# Shaping a nanobody for a HicB-like antitoxin

A leucine on an exposed strand lies at the heart of this site, with a cysteine close by and acidic residues around the edges. The target is a HicB-like antitoxin domain protein from Bacillales, and the binder is a nanobody. All structures and outcomes here are model predictions, untested by experiment.

Target: MKYPAIFTYADDGISVEFPDLPGALTCGDTDEEALHMAKDCLALHLYGMETDGDDIPQPTDAMDIVVGADQKIVVIEVQ

Starting nanobody: QVQLQESGGGLVQAGGSLRLSCAASGNSVFRYGGGWYRQAPGKEREFVAAIIGKNRTYYADSVKGRFTISRDNAKNTVYLQMNSLKPEDTAVYYCASLYTGYWGQGTQVTVSS

Predicted starting complex, target first:
């Protein structure tokens, strides 16, 4: 399963959000940490939705997401 | 084992305020962030607010300007200040740890007109 994440870069670190999954949020101090945390965040969020019987949204195409100058899109894959 | 305990719910008139608390057992439960969700009868769970990193906050559009999330790391606690409450805010409110994926048992908030 692949979902786009928005990485937002600021003086206090990197924030990660998933536009298709409200509340799937995490952070890191480096790109490596933020990527690791994003993978764990996505896996845990999807697992919780499956366990709760929630509808799992289809991922938005990364090409359709508009981001600002301090942001980038990273496609996160989980098994 | 992580246990999350919500408190502060109740019945309030429209326009009123409530402050929810979520205390966690265990170290560093809210290290990567904590948040609040809500679920009204017959509806899917809805994201309300989250606090991550040092103090970056996120809010659902429906609560922006009325709700404020905060965190006290020394007490291992996350708070939700809810002002200008509306009947559509009526729901069970759940706190969550973004580190562990655990949920609290929920606290009922009922806003009467």

Numbering runs sequentially along each chain, without an antibody scheme. Edits are always to the binder, and each design is compared with its parent, the best design so far. At the start, the binder's CDR1 and CDR2 loops lie over the target's strands, while its framework F47 covers target P22, G23 and L25.

## CDR1 and CDR2 over the strands

What happens with Y32F and I52R? Y32 rests on target C27 and M37, and I52 on target S15 and L25.

Result: The design ranks far lower, with no reliable placement on the target. A long, charged arginine may suit the leucine surface poorly, though the lost tyrosine hydroxyl could also matter.

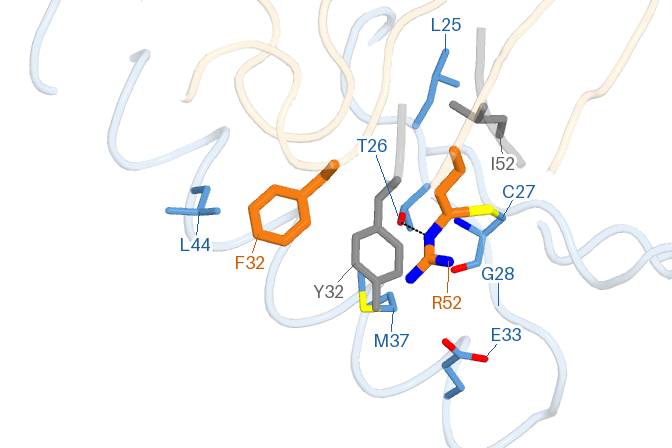
Y32F and I52R near target L25, C27 and M37, with old side chains gray, new ones orange and target residues blue. Throughout, dashed lines are the polar contacts of just the one model drawn; the text follows the consensus of the predictions, so the two can differ.

How do Y32W, R56H and L98M fare? Y32 covers target C27 and M37, R56 forms a salt bridge with target D12 and a hydrogen bond with S15, and L98 meets target L25.

Result: Predicted binding is much worse, and the pose is uncertain. Histidine is shorter than arginine and mostly neutral, so it may fail to hold the aspartate.

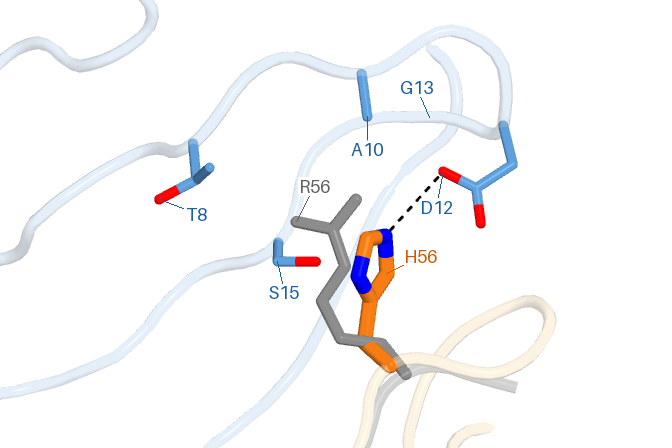
R56H beside target D12, G13 and S15.

## CDR2 and CDR3, from strands to helix

What follows from G53M and G101L? G53 grazes target C27, and G101 has no lasting contact.

Result: The pair is predicted to strengthen binding greatly and becomes the parent. M53 spreads across target D12, G13, I14, S15 and C27, while L101 reaches helix residues L44 and H45 of the target. Binder I52 leaves target L25. Both new side chains plausibly bury surface that glycine left open, so neither takes sole credit.

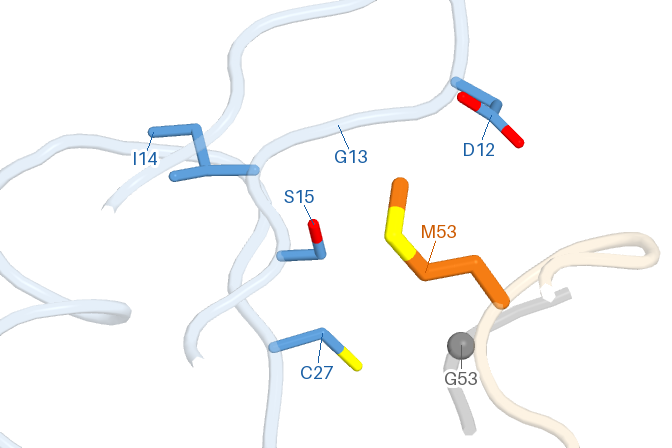
G53M with target D12, G13, I14, S15 and C27.

What about Y58F, L98G and T100G? Y58 lies against target L25, L98 now only brushes target G23 and L25, and T100 skims target L44.

Result: This design ranks higher and is carried forward. F58 keeps target L25, and the glycines touch only lightly. Binder Y99 trades target D40 for C41, Y32 gains target E33, and L101 loses target H45. Removing side chains may let CDR3 settle differently against the helix.

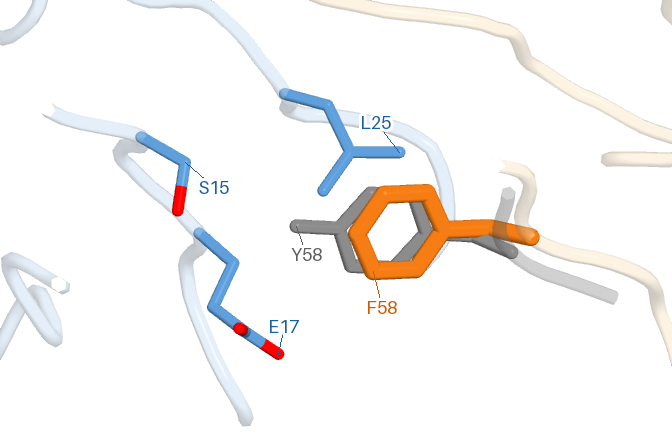
Y58F near target S15, E17 and L25.

How do F58V and G98K compare? F58 sits on target L25, and G98 lightly meets target G23, L25 and H45.

Result: They are predicted to weaken binding sharply. V58 still touches target L25, but K98 only grazes target D40 and L44, forming no salt bridge. Binder R31 loses its salt bridge to target E33, suggesting a disturbance beyond the edited positions.

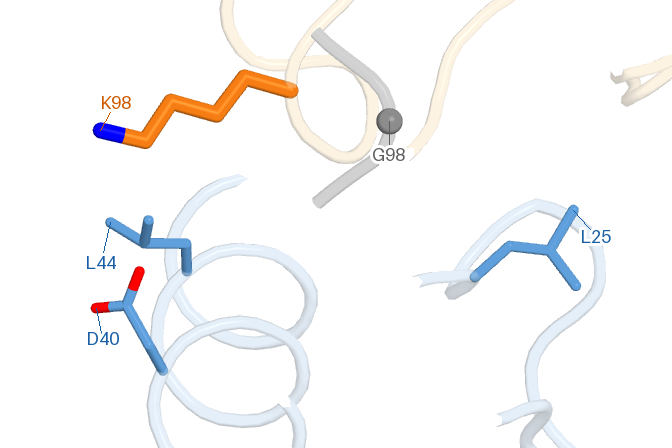
G98K near target L25, D40 and L44.

## The aromatic contacts and their polar neighbors

What do Y32M and R56Y do? Y32 leans on target C27, E33 and M37 and hydrogen-bonds to E33. R56 hydrogen-bonds to target S15.

Result: The design ranks much lower and cannot be placed with confidence. Methionine lacks tyrosine's ring and hydroxyl, and Y56 removes a positive charge near an acidic loop. Either could contribute.

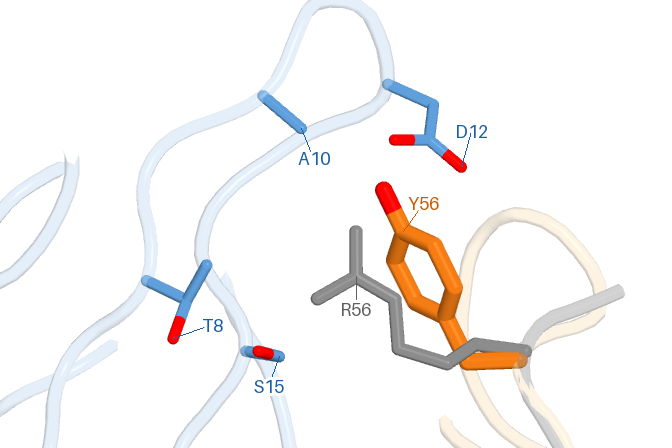
R56Y laid onto the parent's pose, near target D12 and S15.

What comes of F58G and Y99R? F58 covers target L25, and Y99 nestles against target M37, C41 and L44.

Result: Predicted binding falls steeply, leaving no trustworthy pose. Both edits take a ring off hydrophobic surface, which probably suits neither a bare backbone nor a charge.

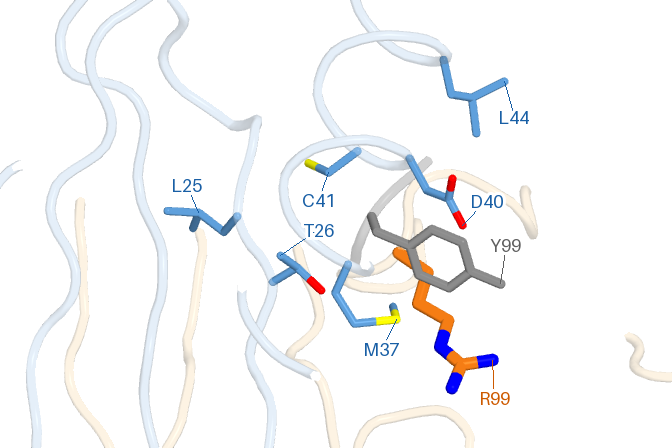
Y99R among target M37, D40, C41 and L44.

And Y32R, I52P and Y99D? Y32 contacts target C27, E33 and M37, I52 touches target S15, and Y99 meets target M37, C41 and L44.

Result: This combination ranks far lower, with its docking unresolved. Proline may distort CDR2, and aspartate is a likely mismatch for a hydrophobic patch bordered by acids.

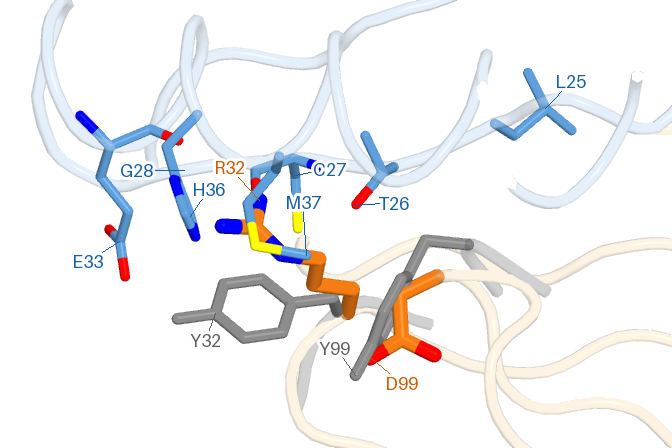
Y32R and Y99D laid onto the parent's pose, near target C27, E33 and M37.

What is the effect of R31Y, K54N and F58V? R31 forms salt bridges with target D29 and E33. K54 rests on target D12, hydrogen-bonding through its backbone, and F58 lies on target L25.

Result: The design is predicted to bind much worse, and no dependable pose emerges. Losing positive charges opposite an acidic rim is a plausible cause, as is shrinking F58.

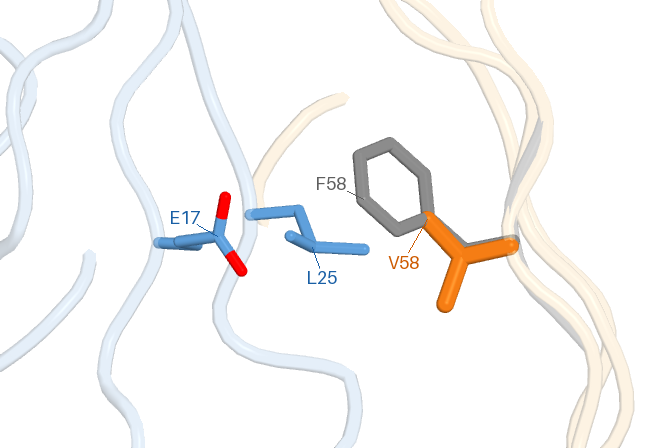
F58V laid onto the parent's pose, near target E17 and L25.

## CDR3 and the face opposite the helix

What changes with G98D and G100T? G98 brushes target G23, L25 and H45, and G100 brushes target L44 and H45.

Result: The pair ranks far lower. Neither new residue holds a contact. Binder Y99 gains a hydrogen bond to target T26, but R31 and Y32 lose their bonds to target E33. The loop may depend on glycine's flexibility.

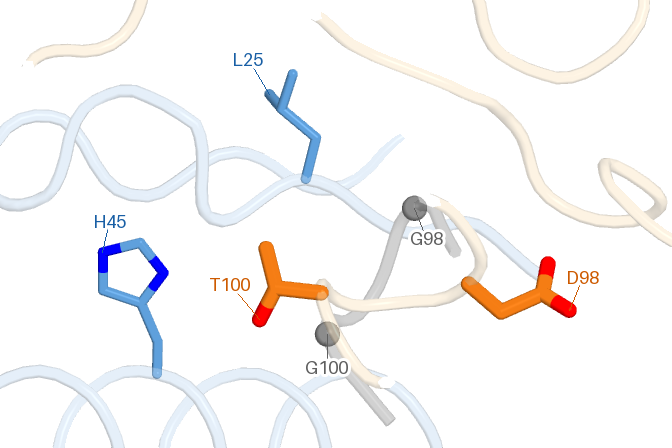
G98D and G100T near target L25 and H45.

How do Y32N, G100L and L101T perform? Y32 engages target C27, E33 and M37, G100 skims target L44 and H45, and L101 presses on target L44.

Result: They are predicted to weaken binding. None keeps a stable contact, although binder R56 gains hydrogen bonds to the backbone of target T8 and G13. The smaller residues at 32 and 101 probably cover too little surface.

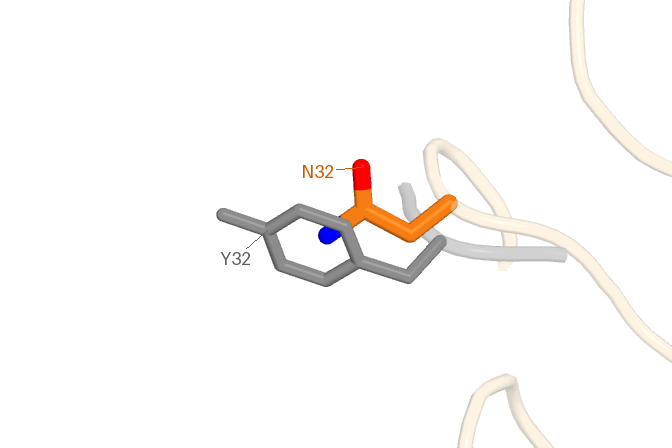
Y32N, with the parent laid onto the new pose and no target residue near enough to draw.

What about F58W, G98A and G100V? F58 contacts target L25, while the glycines lightly touch target G23, L25, L44 and H45 between them.

Result: Predicted binding is far worse. W58 stays on target L25, and A98 and V100 make only glancing contacts. Binder Y99 loses target C41 and L44, hinting that side chains on either side of it spoil its seating.

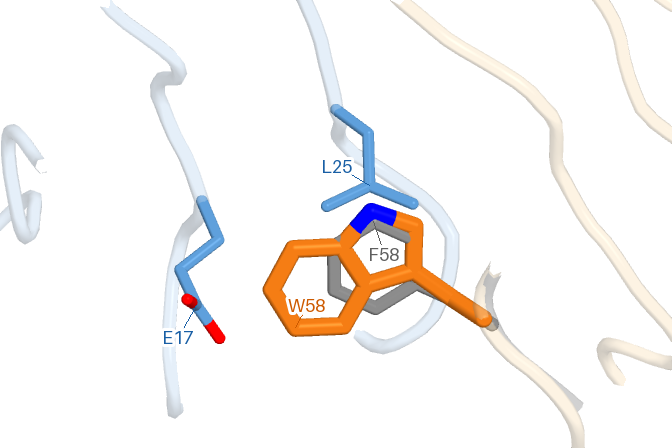
F58W near target E17 and L25.

## Side-chain shape across the three loops

What happens with Y32Q and M53I? Y32 touches target C27, E33 and M37, and M53 spans target D12 through S15 as well as C27.

Result: The design ranks much lower, and the pose moves. Q32 just reaches target M37, and I53 retains only target C27. Branched isoleucine may lack methionine's reach, though its effect is mixed with the loss of the ring.

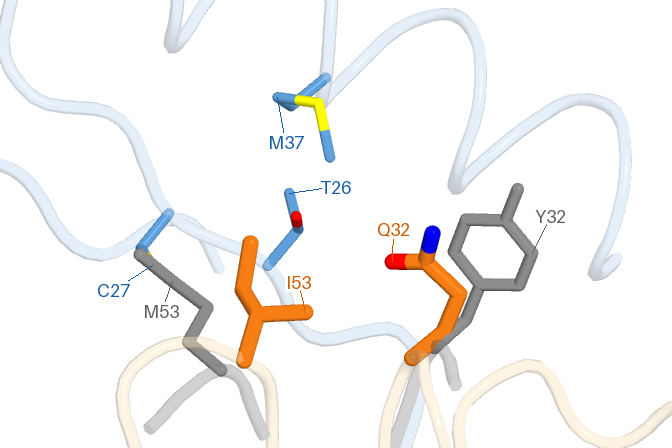
M53I and Y32Q near target T26, C27 and M37, with the parent laid onto the new pose.

How do Y32V and L101I fare? Y32 lies against target C27, E33 and M37, and L101 against target L44.

Result: They are predicted to weaken binding greatly. V32 has no persistent contact, and I101 only skims target L44. Hydrophobicity alone seems insufficient without the length and shape to meet the surface.

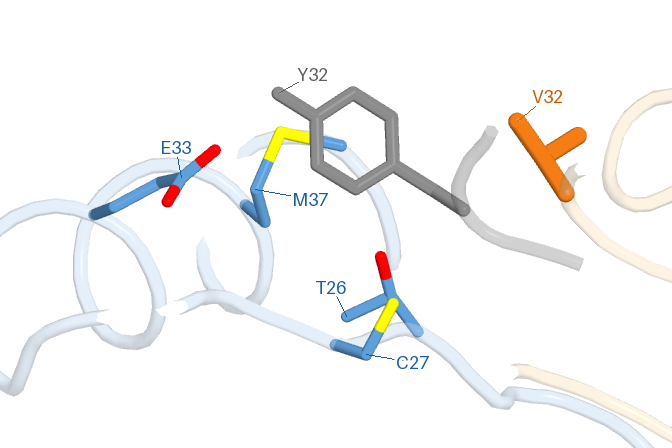
Y32V near target C27, E33 and M37.

What follows from G33Y, R56K and L101G? G33 has no regular contact, R56 hydrogen-bonds to target S15, and L101 rests on target L44.

Result: This design ranks far lower. Y33 reaches target L25 and K56 keeps the bond to target S15, but G101 scarcely meets target L44. Binder R31 and Y32 both lose target E33. These losses may outweigh the added ring.

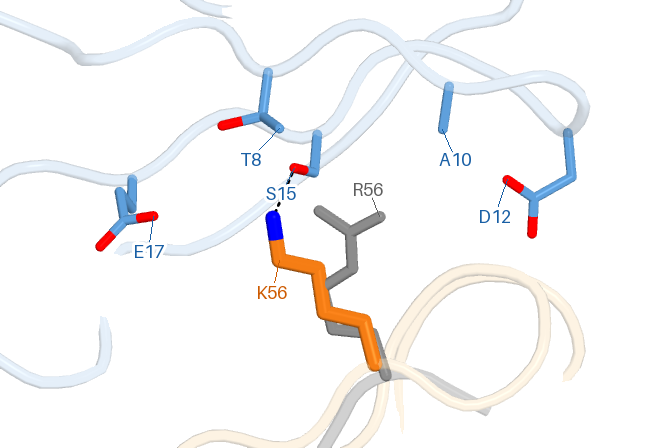
R56K near target D12, S15 and E17.

What do G98L and L101I bring? G98 grazes target G23, L25 and H45, and L101 contacts target L44.

Result: The design is predicted to bind worse. L98 settles on target L25, but I101 makes no sustained contact and binder Y32 loses target C27. An added hydrophobic contact apparently fails to offset the losses elsewhere.

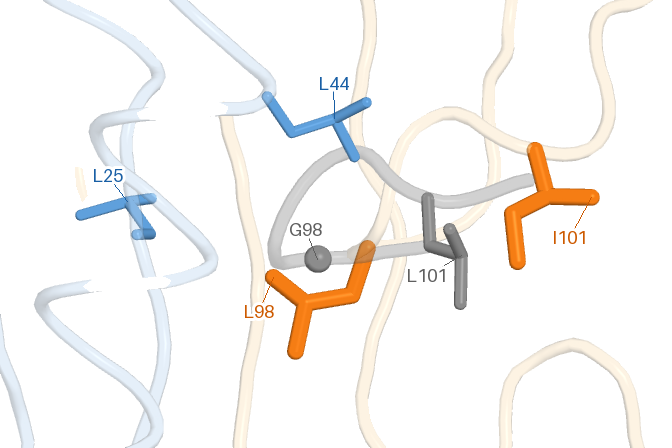
G98L and L101I near target L25 and L44.

How do G33Y and I52V compare? G33 makes no lasting contact, and I52 touches target S15.

Result: The pair ranks far higher and is kept. The pose shifts, with Y33 hydrogen-bonding to the backbone of target G23 and V52 lying along target L25, T26 and C27. Binder M53 gains target M37 and K54 gains target D29, while R31 and Y32 lose their bonds to target E33. The smaller valine may allow a fit that suits the new ring. G33Y also appeared in a lower-ranked design, so its value probably depends on the accompanying edits.

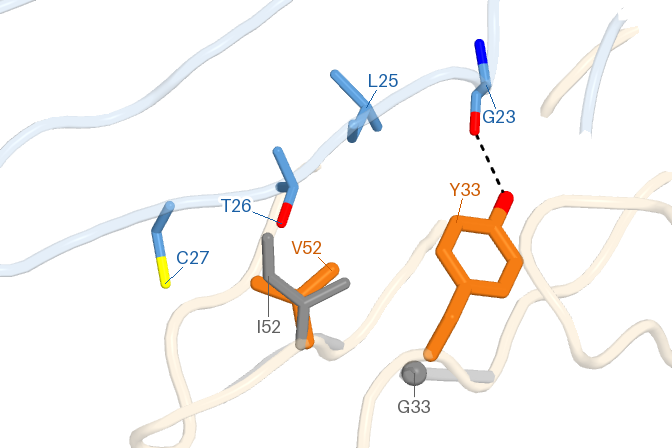
I52V and G33Y near target G23, L25, T26 and C27, with the parent laid onto the new pose.

## The whole interface

That design is the best overall, ranking far above the start with a confidently predicted interface. It carries G33Y, I52V, G53M, Y58F, L98G, T100G and G101L.

Final nanobody: QVQLQESGGGLVQAGGSLRLSCAASGNSVFRYYGGWYRQAPGKEREFVAAIVMKNRTFYADSVKGRFTISRDNAKNTVYLQMNSLKPEDTAVYYCASGYGLYWGQGTQVTVSS

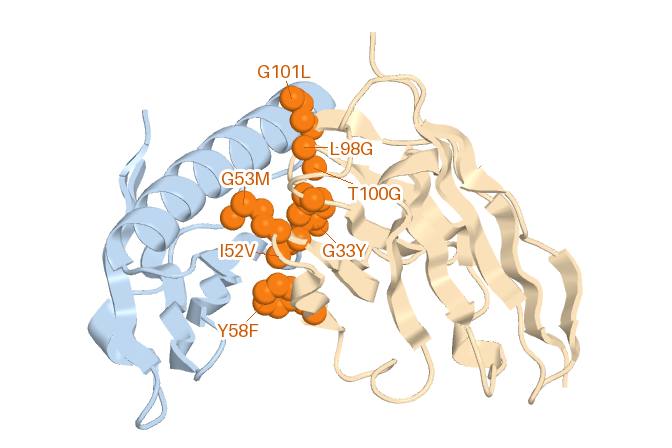
The final complex, with the target pale blue, the binder pale orange and side chains that differ from the start as orange spheres.

The predictions favor hydrophobic cover for the target's strands: binder F47, V52 and F58 around target L25, and a flexible M53 across target C27 and M37. Binder Y32 also meets target M37, while Y33 and framework Y37 hydrogen-bond to the backbone of target G23 and P22, respectively.

Toward the helix, they favor an aromatic Y99 on target T26, C41 and L44, flanked by glycines. Binder L101 adds hydrophobic reach, ending up on target Y47. The acidic rim suits positive side chains, with binder R45 paired to target D54, K54 to target D29 and E33, and R56 to target D12.

Because edits came in groups, single-position lessons remain inferences. The predictions argue against replacing binder Y32 or Y99, putting charge on the hydrophobic patches, stripping positive charge from the rim, shortening M53 or L101, and adding side chains at 98 and 100.